Interviewer: What surface does the binder cover?

Designer: It covers strands and adjoining loops on the Ig-like C2-type domain of mouse Semaphorin-3A, where aromatic and aliphatic side chains lie beside charged ones. The structures and every shift in binding discussed here come from computation, not experiment.

Interviewer: The target sequence is PSLEERIIYGVENSSTFLECSPKSQRALVYWQFQRRNEDRKEEIRMGDHIIRTEQGLLLRSLQKKDSGNYLCHAVEHGFMQTLLKVT

The starting nanobody is QVQLQESGGGLVQAGGSLRLSCAASRSLSKGWYMNWYRQPPGMQRELVATITSYDDTRYADSVKGRFTISRDRARNTVYLQMNSLKPEDTGVYYCNALKLSEYSNGFIQYWGQGTQVTVSS

Here is the predicted structure of the unmutated complex.
Amino acid sequence: PSLEERIIYGVENSSTFLECSPKSQRALVYWQFQRRNEDRKEEIRMGDHIIRTEQGLLLRSLQKKDSGNYLCHAVEHGFMQTLLKVT
Amino acid sequence: QVQLQESGGGLVQAGGSLRLSCAASRSLSKGWYMNWYRQPPGMQRELVATITSYDDTRYADSVKGRFTISRDRARNTVYLQMNSLKPEDTGVYYCNALKLSEYSNGFIQYWGQGTQVTVSS
């Protein structure tokens, strides 16, 4: 159960993909976002800008406000494992 | 600290409908994910549907197009509308509330006691 950390550099107004696929097909993936230099993590609102897929998150039309930590958590039967942290 | 109470289960013929309710003892709007799970006889508990605090929904492939998760924020209640029921939908249905910590690497979750749904052919 190891946390994977990645740095992904984005280009303004382009798209990027944050890959996170849990090994267990029964695990449910939950995402949090943490703004740079803030301690608080928040729920990510999905829509046209941020699209959840079975393999991860598609971030479209990147802006400076999208910079921060993206955390992928896999939850199954009462336990949680953080699989990914993207800076 | 949060109590979840399911209701609405019962016996129904294949092709029928049921609406399950999950009442929460307090408001769970911000940062809480509300989920429905089911446990078929002799099988592991499996996810059926989820709704986020922004009303984004997700469904297991086996129930897409037939089940709809929704919520009434004023009543602190989440619903699962189950249409076109099949015998394989039989099981105990559980309401689940999950909150990821905003300031630590943890989570809190609560489970209801479950409500039996039986679909006869």
């Amino acid at each position: 159960p190891s946390l994977e950390e990645r740095i992904i550099y984005g280009v303004e107004n382009s798209s990027t993909f944050l890959e996170c696929s849990p090994k267990s097909q029964r695990a449910l993936v939950y995402w949090q976002f943490q703004r740079r230099n803030e301690d608080r993590k928040e729920e990510i609102r999905m829509g046209d800008h941020i699209i959840r897929t079975e393999q991860g998150l598609l971030l479209r039309s990147l802006q400076k406000k999208d910079s921060g930590n993206y955390l992928c958590h896999a939850v199954e039967h009462g336990f949680m494992q953080t699989l990914l942290k993207v800076t | 600290q949060v109590q979840l109470q399911e209701s609405g289960g019962g016996l129904v013929q294949a092709g029928g409908s049921l609406r399950l309710s999950c009442a929460a003892s307090r408001s769970l709007s911000k940062g809480w994910y509300m989920n429905w799970y089911r446990q078929p006889p002799g099988m592991q508990r499996e996810l059926v549907a989820t709704i986020t605090s922004y009303d984004d929904t997700r469904y297991a492939d086996s129930v897409k197009g037939r089940f709809t998760i929704s919520r009434d924020r004023a009543r602190n209640t989440v619903y699962l509308q189950m249409n076109s029921l099949k015998p394989e939908d039989t099981g105990v249905y559980y309401c689940n509330a999950l909150k990821l910590s905003e300031y630590s690497n943890g989570f809190i979750q609560y489970w209801g006691q479950g409500t039996q749904v039986t679909v006869s052919s």

Numbering runs sequentially along each chain, without an antibody scheme. Each design is compared with the best so far, the parent sequence. How do S53V and Y54W in the binder's CDR2 fare?

Designer: This design outperforms the start in silico and becomes the parent sequence. Valine trades serine's hydrogen bonds to target E43 for nonpolar contact, while tryptophan leaves E43 and lies against target R45. Binder Y33 picks up a hydrogen bond to E43, and binder D56 a salt bridge to R45. Aromatic rings suit arginine's flat end, but neither swap can be credited alone.

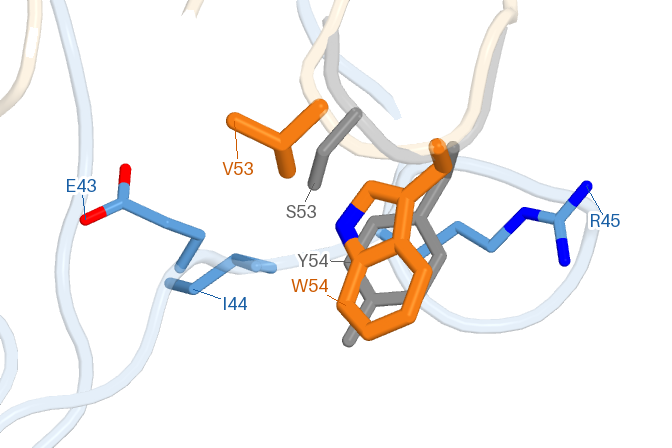
Y54W and S53V near target E43, I44 and R45, with old side chains gray, new ones orange and target residues blue. Dashes in these pictures mark polar contacts in a single prediction; only those that persist from model to model count as bonds in the text.

Interviewer: What about T50D and D56E in CDR2, with S101H in CDR3?

Designer: Together they outperform the parent sequence in silico, and all are kept. D50 touches target L28, where threonine had no steady partner. The longer E56 exchanges the salt bridge with target R45 for one with target R52, and meets target M46, hydrogen-bonding to its backbone. H101 retains serine's backbone bond to target Q32. The added CDR2 contacts may explain the gain.

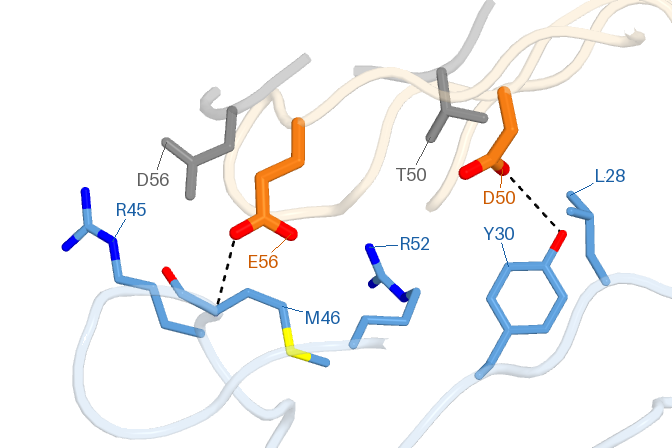
D56E and T50D with target L28, Y30, R45, M46 and R52.

Interviewer: And Y103L with Q109E, both in CDR3?

Designer: The pair underperforms in silico and is dropped. Leucine still meets target D39 and R40, but binder E102 loses its contact with R40. E109 gives up glutamine's hydrogen bond to target E76, plausibly because two acids make poor neighbors.

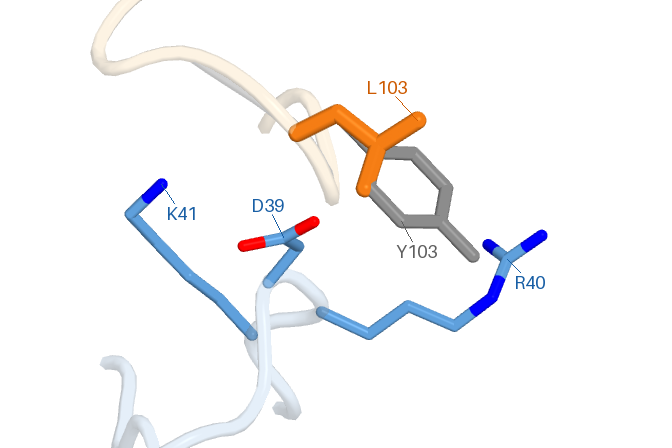
Y103L beside target D39, R40 and K41.

Interviewer: What happens with R58K in CDR2, plus E102Y and Y103E?

Designer: In silico, that design underperforms by a wide margin, so the parent sequence stays. Lysine loses arginine's contact with target L28 and its hydrogen bond to the target V29 backbone. E103 only grazes target D39 and R40, where tyrosine rested. Y102 gains a hydrogen bond to target E43, but binder Y33 loses its own.

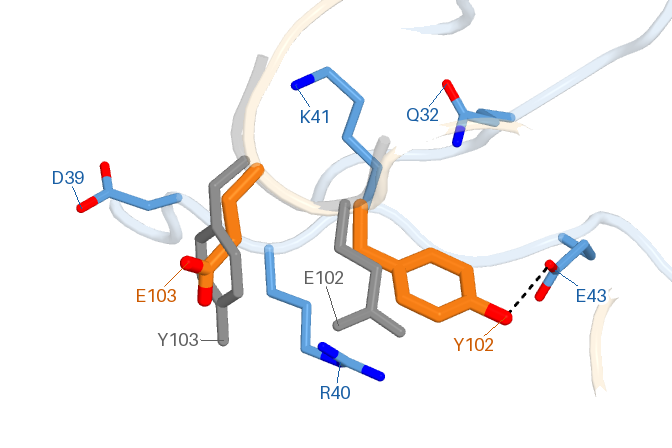
E102Y and Y103E with target Q32, D39, R40, K41 and E43.

Interviewer: How about D50T with R58D?

Designer: It underperforms heavily in silico and is discarded. Neither new residue holds a steady contact, so both lose target L28, and the bond to target V29 goes too. An acid might seem a better neighbor for target R52 than arginine, but aspartate is probably too short to benefit.

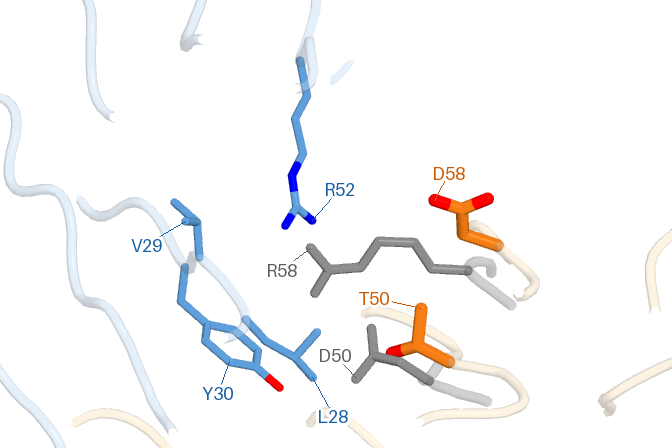
R58D and D50T near target L28, V29, Y30 and R52.

Interviewer: Take R58H with L100Y and F107W in CDR3.

Designer: These swaps greatly underperform in silico and are left behind. The parent sequence sets L100 against target Q32 and H73, and F107 against target V75. Larger rings might crowd those sites, but the variant has no reliable modelled placement, so its contacts cannot explain the result.

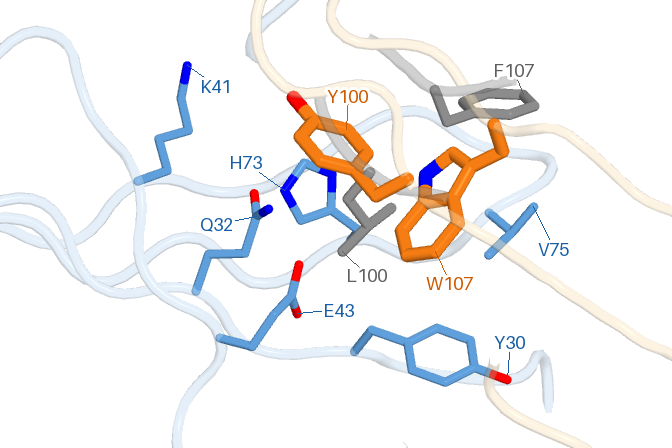
L100Y and F107W with target Y30, Q32, K41, E43, H73 and V75.

Interviewer: What do W54Y and E56D do?

Designer: They match the parent sequence in silico and are not adopted. Tyrosine spreads across target E43, I44 and R45, while the shorter aspartate loses the bonds to target M46 and R52. Either the effects offset each other or both positions are tolerant.

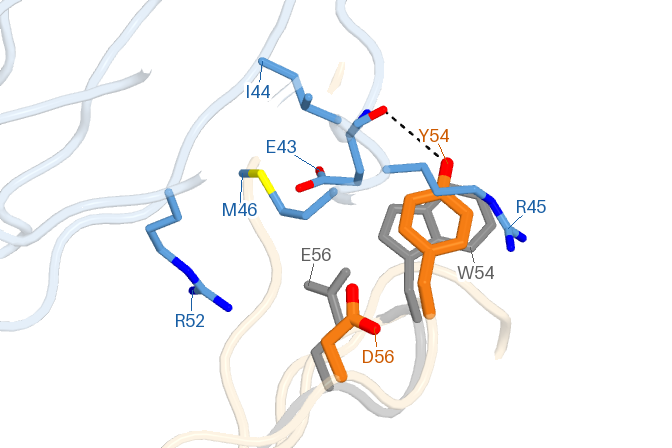
W54Y and E56D beside target E43, I44, R45, M46 and R52.

Interviewer: And Y103W with S104Y in CDR3?

Designer: The design underperforms in silico, leaving the parent sequence in place. Tryptophan keeps contact with target D39 and R40, and Y104 makes a backbone hydrogen bond to target K41. Binder E102, however, loses contact with R40, as it did alongside L103. Tyrosine at 103 may help seat its neighbor.

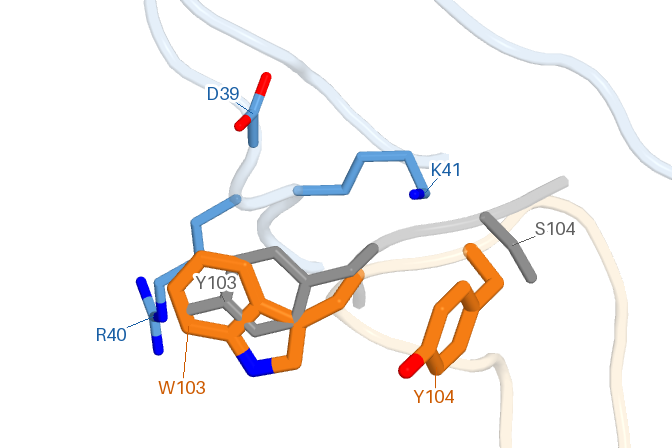
Y103W and S104Y near target D39, R40 and K41.

Interviewer: What comes of Y33N in CDR1 with F107Y?

Designer: This combination outperforms in silico and becomes the parent sequence. The smaller asparagine still touches target Y30 and hydrogen-bonds to target E43. Y107 stays against target V75 and adds a hydrogen bond to the target E76 backbone, which phenylalanine's side chain cannot make. Binder D50 now reaches Y30, and binder W54 bonds to the E43 backbone, perhaps reflecting a closer fit.

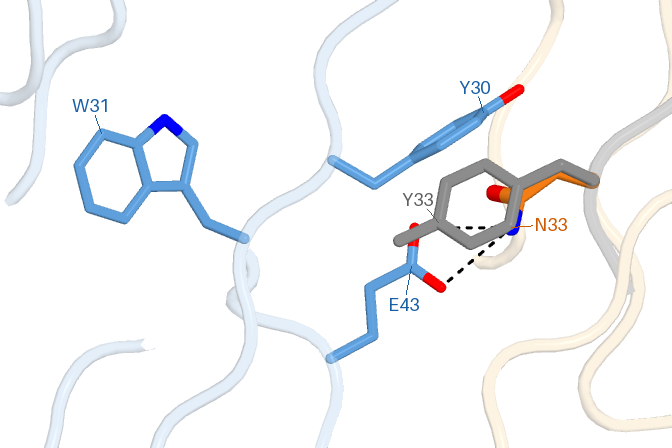
Y33N with target Y30, W31 and E43.

Interviewer: How does D50A with Y107D compare?

Designer: It underperforms severely in silico and is set aside. Alanine keeps target L28 but loses target Y30, hydrogen bond included. D107 holds neither V75 nor E76 on the target, and a small acid seems ill suited to a nonpolar side chain beside another acid. Binder framework E46 also loses its salt bridge to target R26.

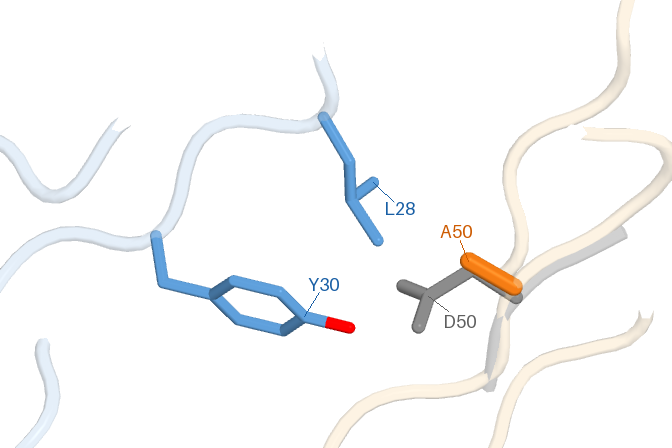
D50A beside target L28 and Y30.

Interviewer: What about N35L in CDR1 and N105D in CDR3?

Designer: The result is a large underperformance in silico, so neither is kept. Position 35 only brushes target L28 and Y30 either way. N105 lay against target L71 and F79, whereas aspartate forms a salt bridge with target K41 instead. Binder D50 and L100 both lose contact with Y30, suggesting that the new charge pair comes with a poorer overall fit.

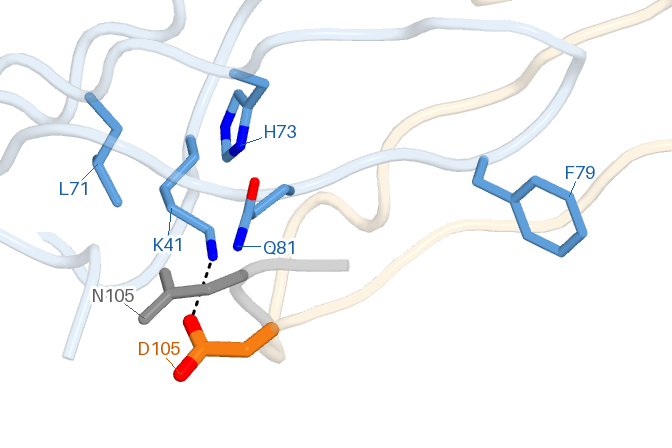
N105D among target K41, L71, H73, F79 and Q81.

Interviewer: And E102K with Q109E?

Designer: That pair substantially underperforms in silico and is dropped. K102 keeps the backbone pairing with target K41 but loses glutamate's contact and salt bridge with target R40. E109 sits near the like-charged target E76, and binder Y107 loses its bond there. Both swaps plausibly introduce repulsion.

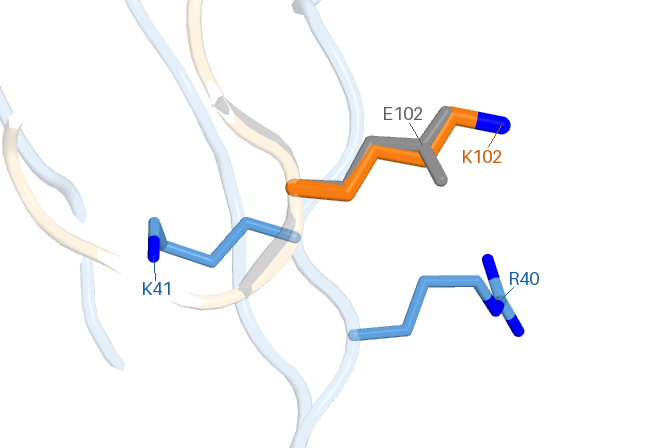
E102K next to target R40 and K41.

Interviewer: What do W54E and R58L give?

Designer: They give a design that underperforms sharply in silico, and the parent sequence stands. They remove the ring against target R45 and the arginine that bonds to target V29. No dependable binding arrangement emerges, so the cause is uncertain.

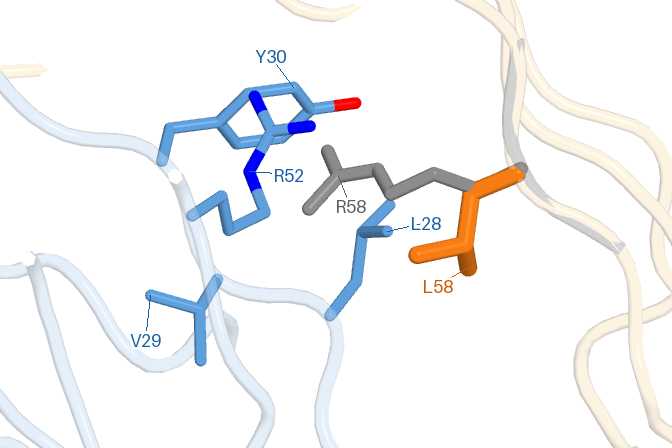
R58L laid onto the parent sequence's pose, with target L28, V29, Y30 and R52.

Interviewer: How about W54Y with R58I?

Designer: In silico it runs level with the parent sequence, which is retained. Tyrosine keeps the bond to the target E43 backbone and covers target I44 and R45. Isoleucine loses the bond to target V29 but still touches target R52, without a like charge. So arginine at 58 is replaceable, at least in this setting.

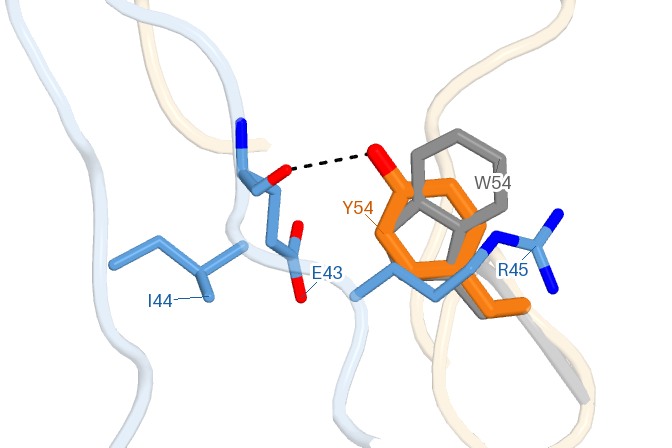
W54Y beside target E43, I44 and R45.

Interviewer: And E56D with E102Q?

Designer: These swaps make no clear difference in silico and are not carried forward. D56 again loses the bonds to target M46 and R52. Q102 forfeits the salt bridge but stays against target R40 and adds a hydrogen bond to the target K41 backbone, while binder Q109 bonds to target E76. Neither lost salt bridge appears essential.

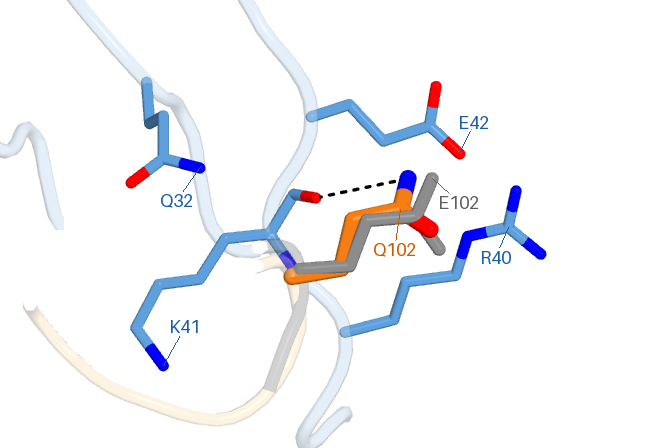
E102Q with target Q32, R40, K41 and E42.

Interviewer: What happens with R58I and L100H?

Designer: They underperform by a long way in silico and are discarded. I58 again touches target R52. Histidine keeps target Y30, Q32 and H73 but loses leucine's contact with target E43, and binder N33 and W54 lose their bonds to E43 too. Since I58 was tolerated alongside Y54, suspicion falls on histidine, though it is not isolated.

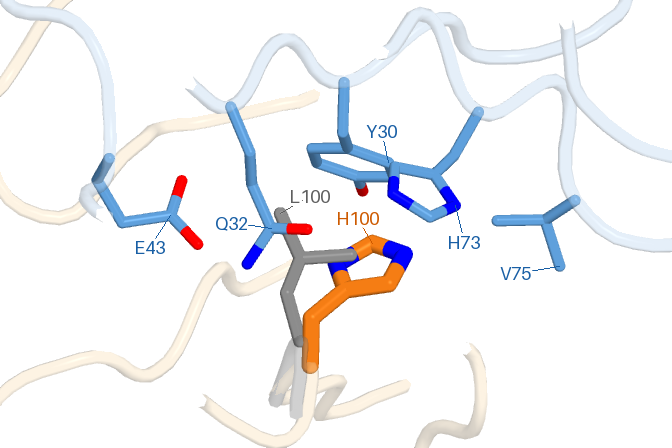
L100H among target Y30, Q32, E43, H73 and V75.

Interviewer: Which design is best overall?

Designer: The one carrying Y33N, T50D, S53V, Y54W, D56E, S101H and F107Y. It far outperforms the start in silico, with a confidently predicted interface.

Its sequence is QVQLQESGGGLVQAGGSLRLSCAASRSLSKGWNMNWYRQPPGMQRELVADITVWDETRYADSVKGRFTISRDRARNTVYLQMNSLKPEDTGVYYCNALKLHEYSNGYIQYWGQGTQVTVSS

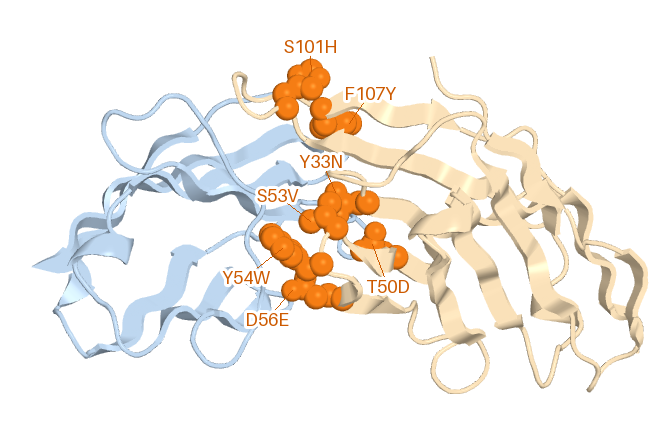
The final complex, target pale blue and binder pale orange, with side chains that differ from the start as orange spheres.

Interviewer: So what does this target want from a binder?

Designer: The predictions favor close contact around target Y30 and E43, supplied by binder N33, D50, V53 and L100, with tryptophan or tyrosine at 54 against target R45. At 58, arginine links target V29 and R52, and isoleucine is the only replacement seen in a design that holds level. Either acid serves at 56.

In CDR3, they favor backbone hydrogen bonds to target Q32 and K41, glutamate or glutamine at 102 and tyrosine at 103 beside target R40, neutral N105 against target L71 and F79, and tyrosine at 107 spanning target V75 and E76.

Because the swaps come in groups, individual preferences remain inferences. Still, the predictions argue against positive charge facing target R40, acids near target E76 or at 105, rings in place of binder L100, and new charge pairs gained at the expense of the fit around target Y30.